# Mutating a nanobody against a RelE/StbE toxin

The target is the bacterial RelE/StbE replicon stabilization toxin.

Target sequence: MSKDNTHKITWTNKAQKDLRKIPINNVKQILIKIDELEHPRNKWSKKIEKLAKHQYDYRMRVGNYRVMFDLNKTAKIVHIEKIGKRDGNTY

Starting nanobody, numbered sequentially along the chain: QVQLVESGGGLVQAEGSLRLSCLVSGDDFETARLGWYRQAPGKQREFVARIWVVDVTFYADSVRGRFTISKDNSKKTLYLQMGSLQPEDTAVYYCRLRSLGDYWGQGTQVTVSS

Structure prediction before any mutation:
């Protein structure tokens, strides 16, 4: 039975380069969480924040890492834009 | 349109080796989630191994250290190198591509005799 709301995960070149710089154990944890985005739920986890007035739609926390992604519900695409460490602007 | 064709299955004695291949036609091979699953008679289909973006691999505990998943982007071919085979590895092995759609091959039989 096909799933009506399954989303394709796509990647920018930037996001792929970001993954290559991250230790493998952290990459595996990040990919596990990104895999969950394929089956969107009605309510996002507390680790996912919708960003207002920002170039990216969402930010997902995975340990000390942040995954920036866009959601196109019509095309059923989750587009991974970049992956970085926690923002140093905590002050 | 994506098509997957498995090959390399057969009969092998315990402790032997086999290499499965899966030729993928269509787009999105390089960044797609590619994997191998297996189904023994009377059992549910189970995950064996997956390779994904930047060649990151995942394995079921039952095959870790014995099986190796790999791919060749230029040949659009997914591989499963199976070593130290045991009778409980007997199953039909399926390759899978997950992208915009979810695609499966028809399967290749692997039989491990004691």
């Amino acid at each position: 039975m096909s799933k009506d709301n399954t989303h394709k995960i796509t990647w920018t070149n930037k996001a792929q380069k970001d993954l290559r710089k991250i230790p493998i154990n952290n990459v595996k944890q990040i990919l596990i969480k990104i895999d969950e985005l394929e089956h969107p739920r009605n309510k996002w986890s507390k680790k996912i924040e919708k960003l207002a007035k920002h170039q990216y739609d969402y930010r997902m926390r995975v340990g000390n890492y942040r995954v920036m992604f866009d959601l196109n519900k019509t095309a059923k695409i989750v587009h991974i834009e970049k992956i970085g460490k926690r923002d140093g602007n905590t002050y | 349109q994506v098509q997957l064709v498995e090959s390399g299955g057969g009969l092998v004695q315990a402790e032997g080796s086999l290499r499965l291949s899966c030729l993928v036609s269509g787009d999105d091979f390089e960044t797609a989630r590619l994997g191998w699953y297996r189904q023994a008679p009377g059992k549910q289909r189970e995950f064996v191994a997956r390779i994904w973006v930047v060649d990151v691999t995942f394995y079921a505990d039952s095959v870790r250290g014995r099986f190796t998943i790999s791919k060749d982007n230029s040949k659009k071919t997914l591989y499963l190198q199976m070593g130290s085979l045991q009778p409980e590895d007997t199953a039909v092995y399926y390759c899978r591509l997950r992208s915009l759609g979810d695609y499966w091959g028809q399967g290749t039989q692997v039989t491990v005799s004691s």

All structures and binding outcomes here are computational estimates, and none has been measured.

Step 1. R98K, in CDR3 of the nanobody, leaves predicted binding about the same. Arg98 forms salt bridges with the target's Asp35 and Glu38, while the shorter lysine reaches only Glu38. Keeping the positive charge and the link to Glu38 appears to be enough. With nothing gained, the starting design remains the template, the best design so far and the one each new mutation is compared with.

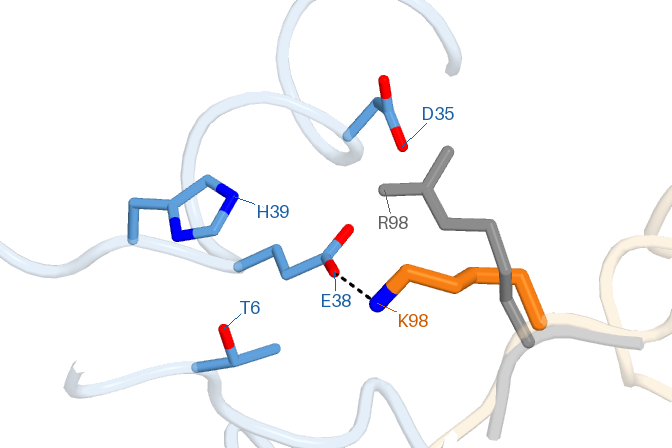
R98K near the target's Asp35 and Glu38, with the old side chain in gray, the new one in orange and target residues in blue. Here and below, any dashes link polar atoms that lie close in one sampled model; the text counts only contacts that most of the models share.

Step 2. With T57Y, in CDR2, predicted affinity falls sharply. Thr57 hydrogen bonds to the target's Lys28 through its backbone, which a tyrosine could in principle do too. The variant cannot be placed reliably on the target, so contacts do not explain the loss, though a large ring may disturb the shape of the loop. Thr57 stays.

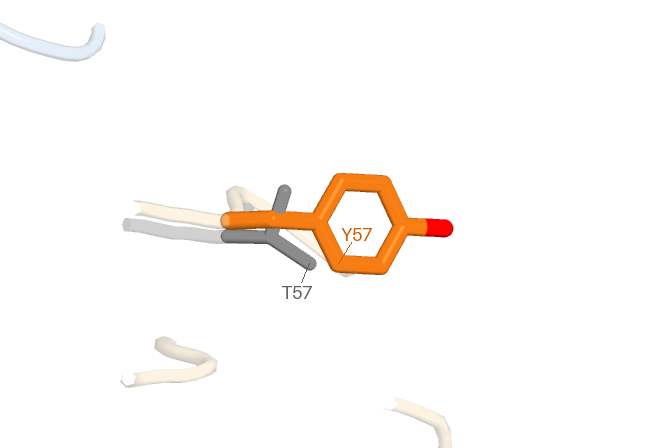
T57Y, with no target residue close enough to be drawn.

Step 3. R33N, in CDR1, comes out ahead in the prediction. Arg33 forms salt bridges with the target's Asp35 and Glu38, whereas asparagine only grazes Asp35, so the contacts alone do not account for the gain. The nanobody's Arg98 already engages both acids, and a small polar neighbor may suit it better than a second long, positive side chain. R33N joins the template.

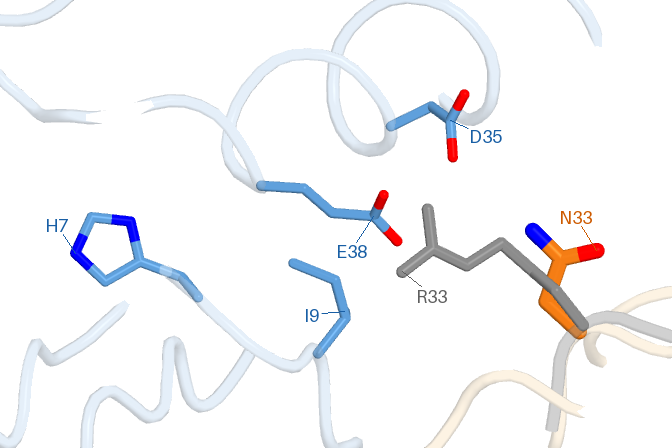
R33N beside the target's Ile9, Asp35 and Glu38.

Step 4. The CDR2 mutation V54L is predicted to bind much more weakly. Val54 rests against the target's Gln16, Leu19 and Arg20. Leucine keeps Leu19 and Arg20 but lets go of Gln16, and the nanobody's neighboring Val53 loses its own contact with Leu19. The longer side chain probably nudges the loop out of a close fit, and the mutation is dropped.

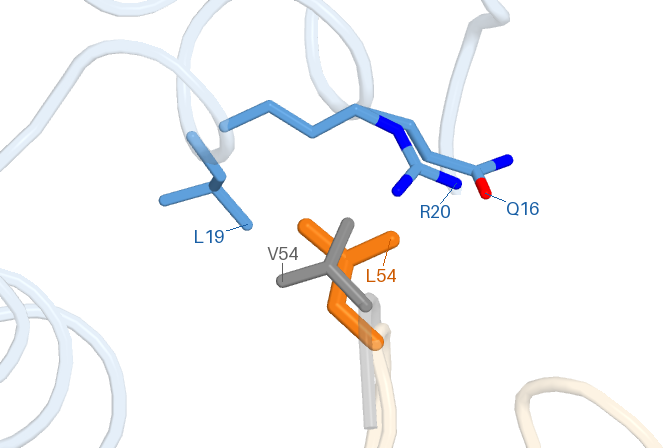
V54L against the target's Gln16, Leu19 and Arg20.

Step 5. L100W changes CDR3, and predicted binding is improved. In the current template, Leu100 only brushes the target's Lys8. Tryptophan lies against both Lys8 and Ile77, which belong to strands of the target. Its broad ring can cover the hydrocarbon part of a lysine as well as an isoleucine, so it likely buries surface that leucine leaves open. The template now carries R33N and L100W.

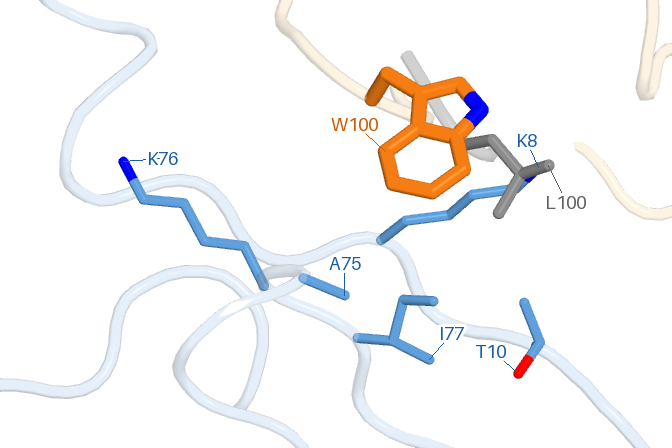
L100W among the target's Lys8, Ala75, Lys76 and Ile77.

Step 6. R98S lowers predicted affinity by a wide margin. Serine is too short and lacks the charge to replace Arg98's salt bridges with the target's Asp35 and Glu38, and the modelled complex becomes uncertain. Since lysine was tolerated in step 1, a positive charge that reaches these acids seems to be what matters. The template keeps Arg98.

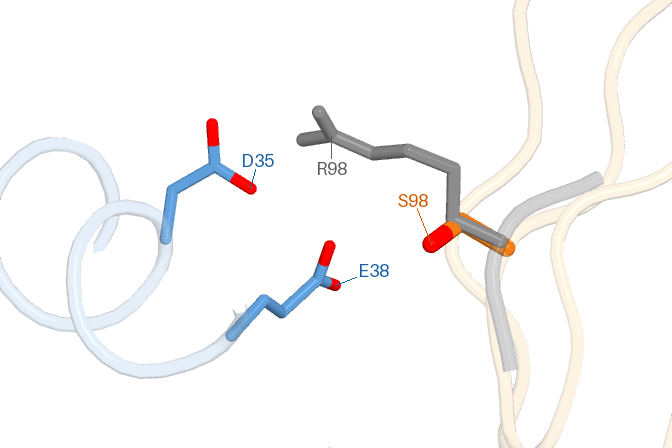
R98S laid onto the earlier design's pose, near the target's Asp35 and Glu38.

Step 7. V56F, in CDR2, comes out far behind in the prediction. Val56 nestles among the target's Ile24, Val27, Lys28 and Leu31. Phenylalanine gives up Lys28 and reaches across to Leu19 and Arg20, and other nanobody residues shift. Trp52 leaves the target's Ile9 and Trp11, and Asn33 loses the hydrogen bond it makes to Asp35 in this template. New polar links appear, from the nanobody's Thr31 to Lys8 and from its Arg50 and Trp52 to Asp35, but they do not compensate. The ring seems to fit only by displacing the rest of the interface, so Val56 stays.

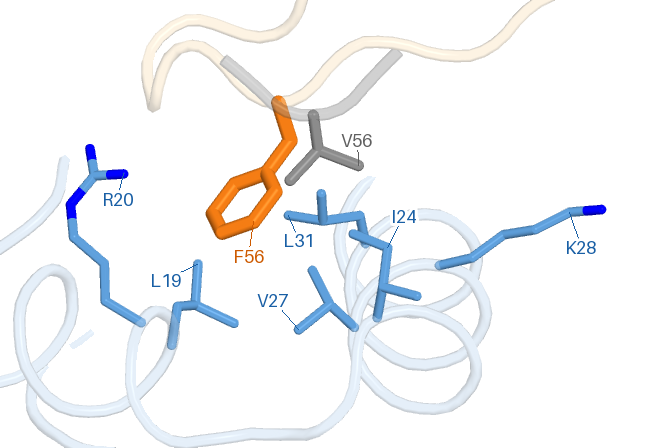
V56F surrounded by the target's Leu19, Arg20, Ile24, Val27, Lys28 and Leu31.

Step 8. For V54T, predicted binding is greatly reduced. Threonine has nearly the shape of valine, but puts a hydroxyl in place of a methyl where the side chain meets the target's Gln16, Leu19 and Arg20. No dependable binding geometry emerges, and burying that hydroxyl may be the cost. Taken with step 4, this suggests that position 54 needs to be both compact and nonpolar. The template is unchanged.

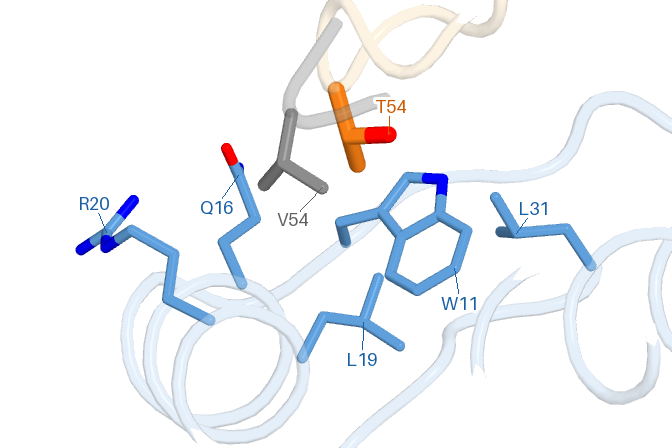
V54T near the target's Gln16, Leu19 and Arg20.

Step 9. Predicted affinity is far lower with R98F. Phenylalanine restores much of the bulk that serine lacked, but it cannot form Arg98's salt bridges with the target's Asp35 and Glu38. The model again fails to settle on a complex. This supports the idea that charge matters more than size at position 98, and the mutation is discarded.

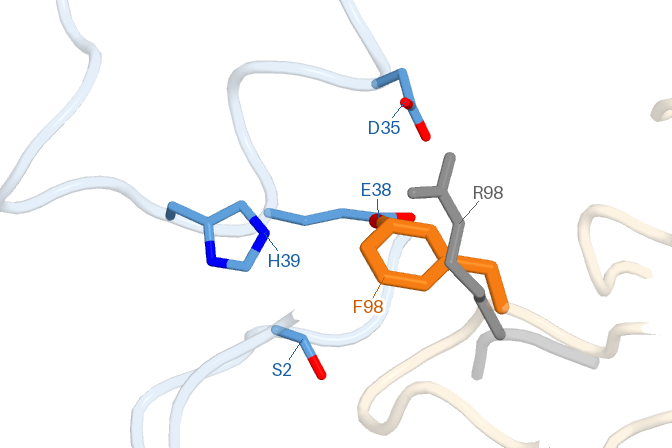
R98F next to the target's Asp35, Glu38 and His39.

Step 10. N33I is predicted to bind far more weakly. Asn33 hydrogen bonds to the target's Asp35, which the side chain of isoleucine cannot do, and the variant's placement is unreliable. Because the two residues are similar in size, the benefit in step 3 probably depends on polarity as well as on shortening the arginine. Asn33 is retained.

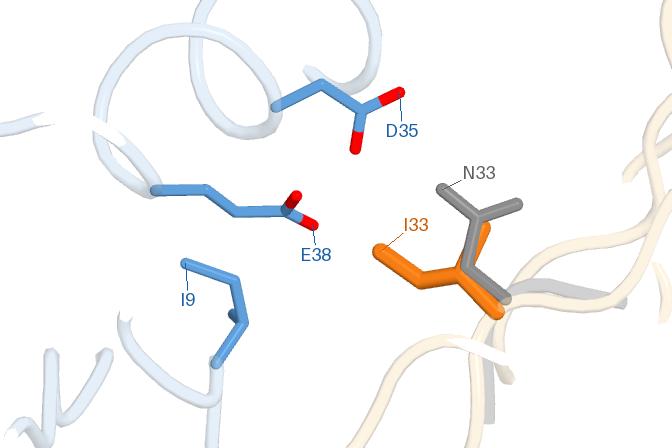
N33I close to the target's Ile9, Asp35 and Glu38.

Step 11. V53L, in CDR2, brings a steep fall in predicted affinity. Val53 sits between the target's Trp11, Gln16, Leu19 and Leu31, in a largely hydrophobic hollow. Leucine has suitable chemistry but is longer and branches farther from the backbone. With no trustworthy model of the complex, crowding is only a likely explanation. The template keeps its valine.

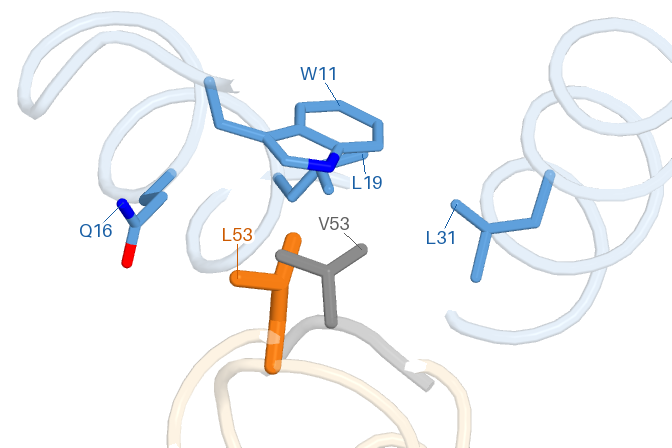
V53L between the target's Trp11, Gln16, Leu19 and Leu31.

Step 12. With T31V, in CDR1, predicted binding is reduced. Threonine and valine both make only glancing contact with the target's Trp11 and Gln16, so the contacts do not explain the difference. Threonine's hydroxyl may help with solvation or loop shape at this edge of the interface. The mutation is not kept.

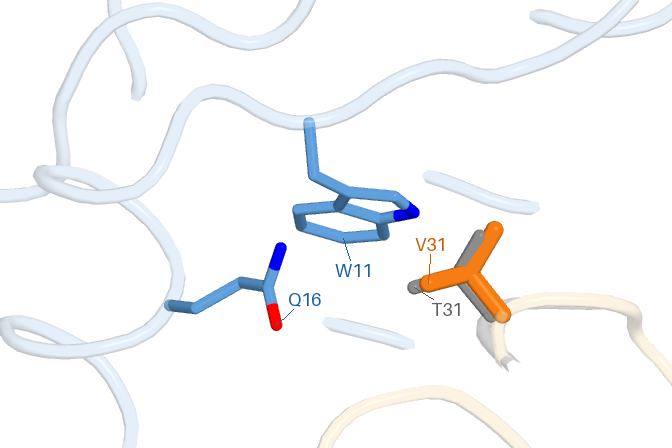
T31V beside the target's Trp11 and Gln16.

Step 13. T57W comes out a long way behind in the prediction. As with tyrosine in step 2, there is no convincing bound arrangement, so the fate of the backbone hydrogen bond to the target's Lys28 is unknown. Threonine branches close to the backbone and may hold CDR2 in a shape that these aromatic residues do not. Thr57 remains in place.

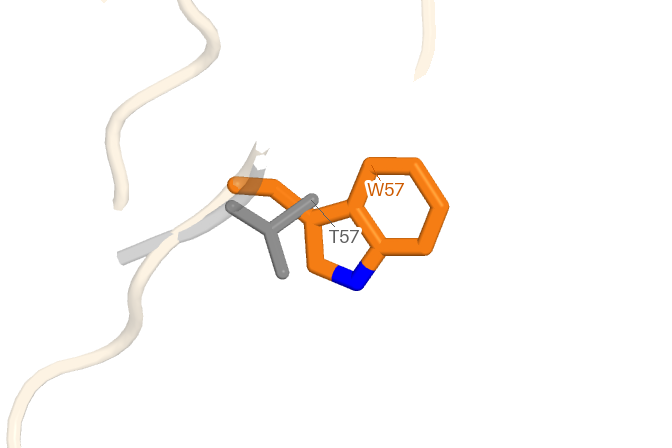
T57W, with no target residue near enough to appear.

Step 14. Predicted affinity is lower with V56T. Threonine still touches the target's Val27 and Leu31 but loses valine's contacts with Ile24 and Lys28. The nanobody's Trp52 also shifts, leaving the target's Ile9, Trp11 and Ile34 while gaining contact with Ile32 and a hydrogen bond to Asp35. A hydroxyl probably suits this greasy patch poorly, although it costs less than the phenylalanine of step 7. Val56 is kept.

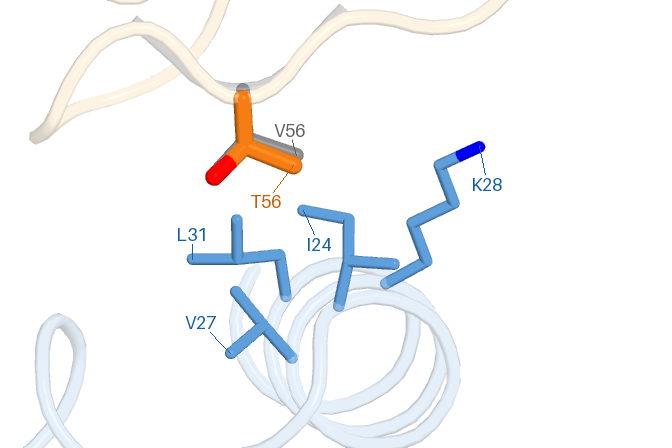
V56T facing the target's Ile24, Val27, Lys28 and Leu31.

Step 15. With W52Y, in CDR2, predicted affinity rises. Trp52 spreads over the target's Ile9, Trp11, Leu31, Ile34 and Asp35, and tyrosine keeps only Trp11 and Leu31. Elsewhere, the nanobody's Arg50 gains a salt bridge with Asp35, and its Trp100 gains contact with the target's Lys76. The smaller ring plausibly preserves the central hydrophobic contacts while making room for Arg50. W52Y joins R33N and L100W in the template.

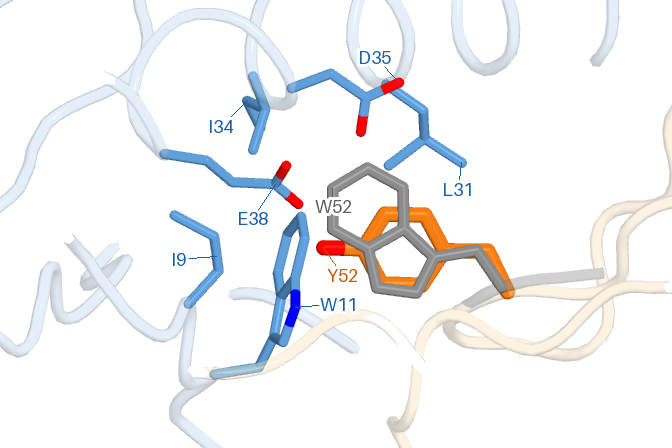
W52Y with the target's Ile9, Trp11, Leu31, Ile34 and Asp35.

Step 16. V54L, now on the template with Tyr52 and Trp100, is again predicted to bind much more weakly. Val54 still lies against the target's Gln16, Leu19 and Arg20, and this time the leucine variant has no well-defined position on the target. The intervening mutations do not appear to have made room for a longer side chain, and valine stays.

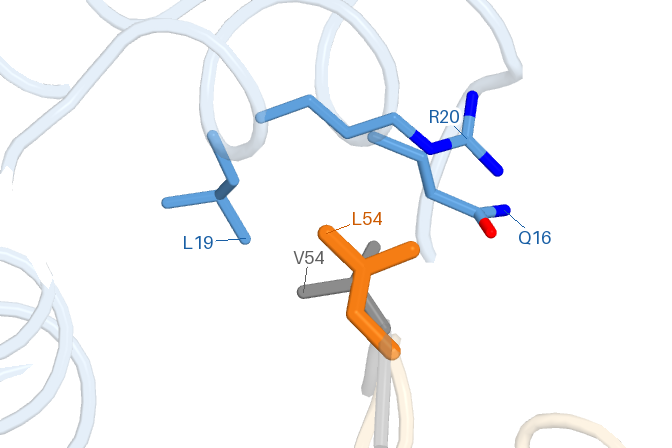
V54L on the updated template, near the target's Gln16, Leu19 and Arg20.

Step 17. For T31N, predicted binding is sharply reduced. Thr31 skims the target's Trp11 and Gln16, and asparagine just as lightly skims Ile9 and Trp11. The larger changes involve other nanobody residues. Tyr52 leaves Trp11 to touch and hydrogen bond with Asp35, Arg50 loses its salt bridge to that acid, and Val53 loses Leu19. Since valine also fell short, threonine's combination of branched shape and hydroxyl may help position the loops. The mutation is dropped.

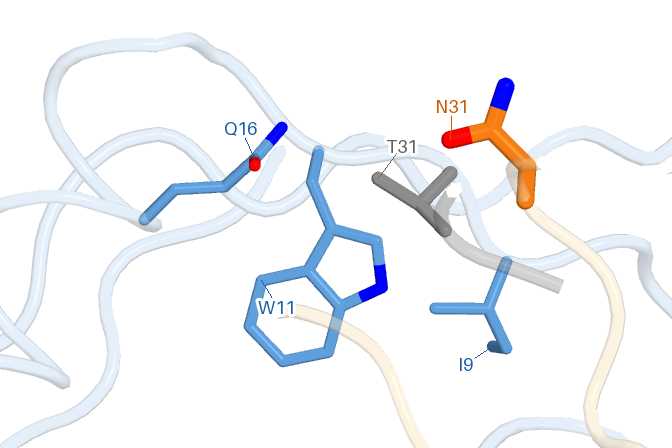
T31N near the target's Ile9, Trp11 and Gln16.

The best design overall is the template from step 15, carrying R33N, W52Y and L100W. Its predicted binding is much better than that of the starting nanobody, and its interface is modelled with confidence.

Final sequence: QVQLVESGGGLVQAEGSLRLSCLVSGDDFETANLGWYRQAPGKQREFVARIYVVDVTFYADSVRGRFTISKDNSKKTLYLQMGSLQPEDTAVYYCRLRSWGDYWGQGTQVTVSS

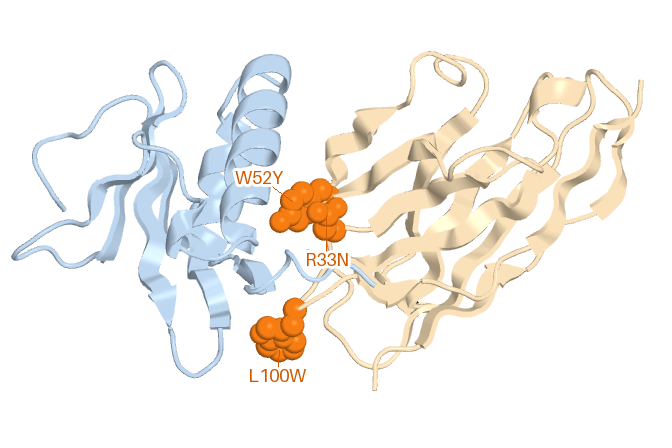
The whole final complex, with the target in pale blue, the nanobody in pale orange and the side chains that differ from the start as orange spheres.

The predictions favor a closely fitted, hydrophobic CDR2 at the center of the interface. Val53, Val54 and Val56 cover the target surface formed by Trp11, Gln16, Leu19, Arg20, Ile24, Lys28 and Leu31, and this compact side chain fares better than every replacement tried. Tyrosine is preferred to tryptophan at position 52, against the target's Trp11 and Leu31. Thr57 supplies a backbone hydrogen bond to the target's Lys28, and Phe58, which was never varied, lies against Lys28, Leu31 and Ile32.

Around that center, the predictions favor complementary charges and a broad aromatic ring. The nanobody's Arg50 pairs with the target's Asp35, and position 98 needs a positive side chain, arginine or lysine, for Glu38. Its Asp27 and Asp28, also untested, pair with the target's Lys8. Trp100 covers the target's His7, Lys8, Lys76 and Ile77 and hydrogen bonds to the backbone of Ala75 and Lys76. Small polar residues are preferred at Asn33 and Thr31, although neither is a major contact in the final model.

The changes to avoid, on these predictions, are larger side chains at nanobody positions 53, 54 and 56, a hydroxyl at 54 or 56, bulky aromatics at 57, loss of the charge at 98, isoleucine at 33, and valine or asparagine at 31.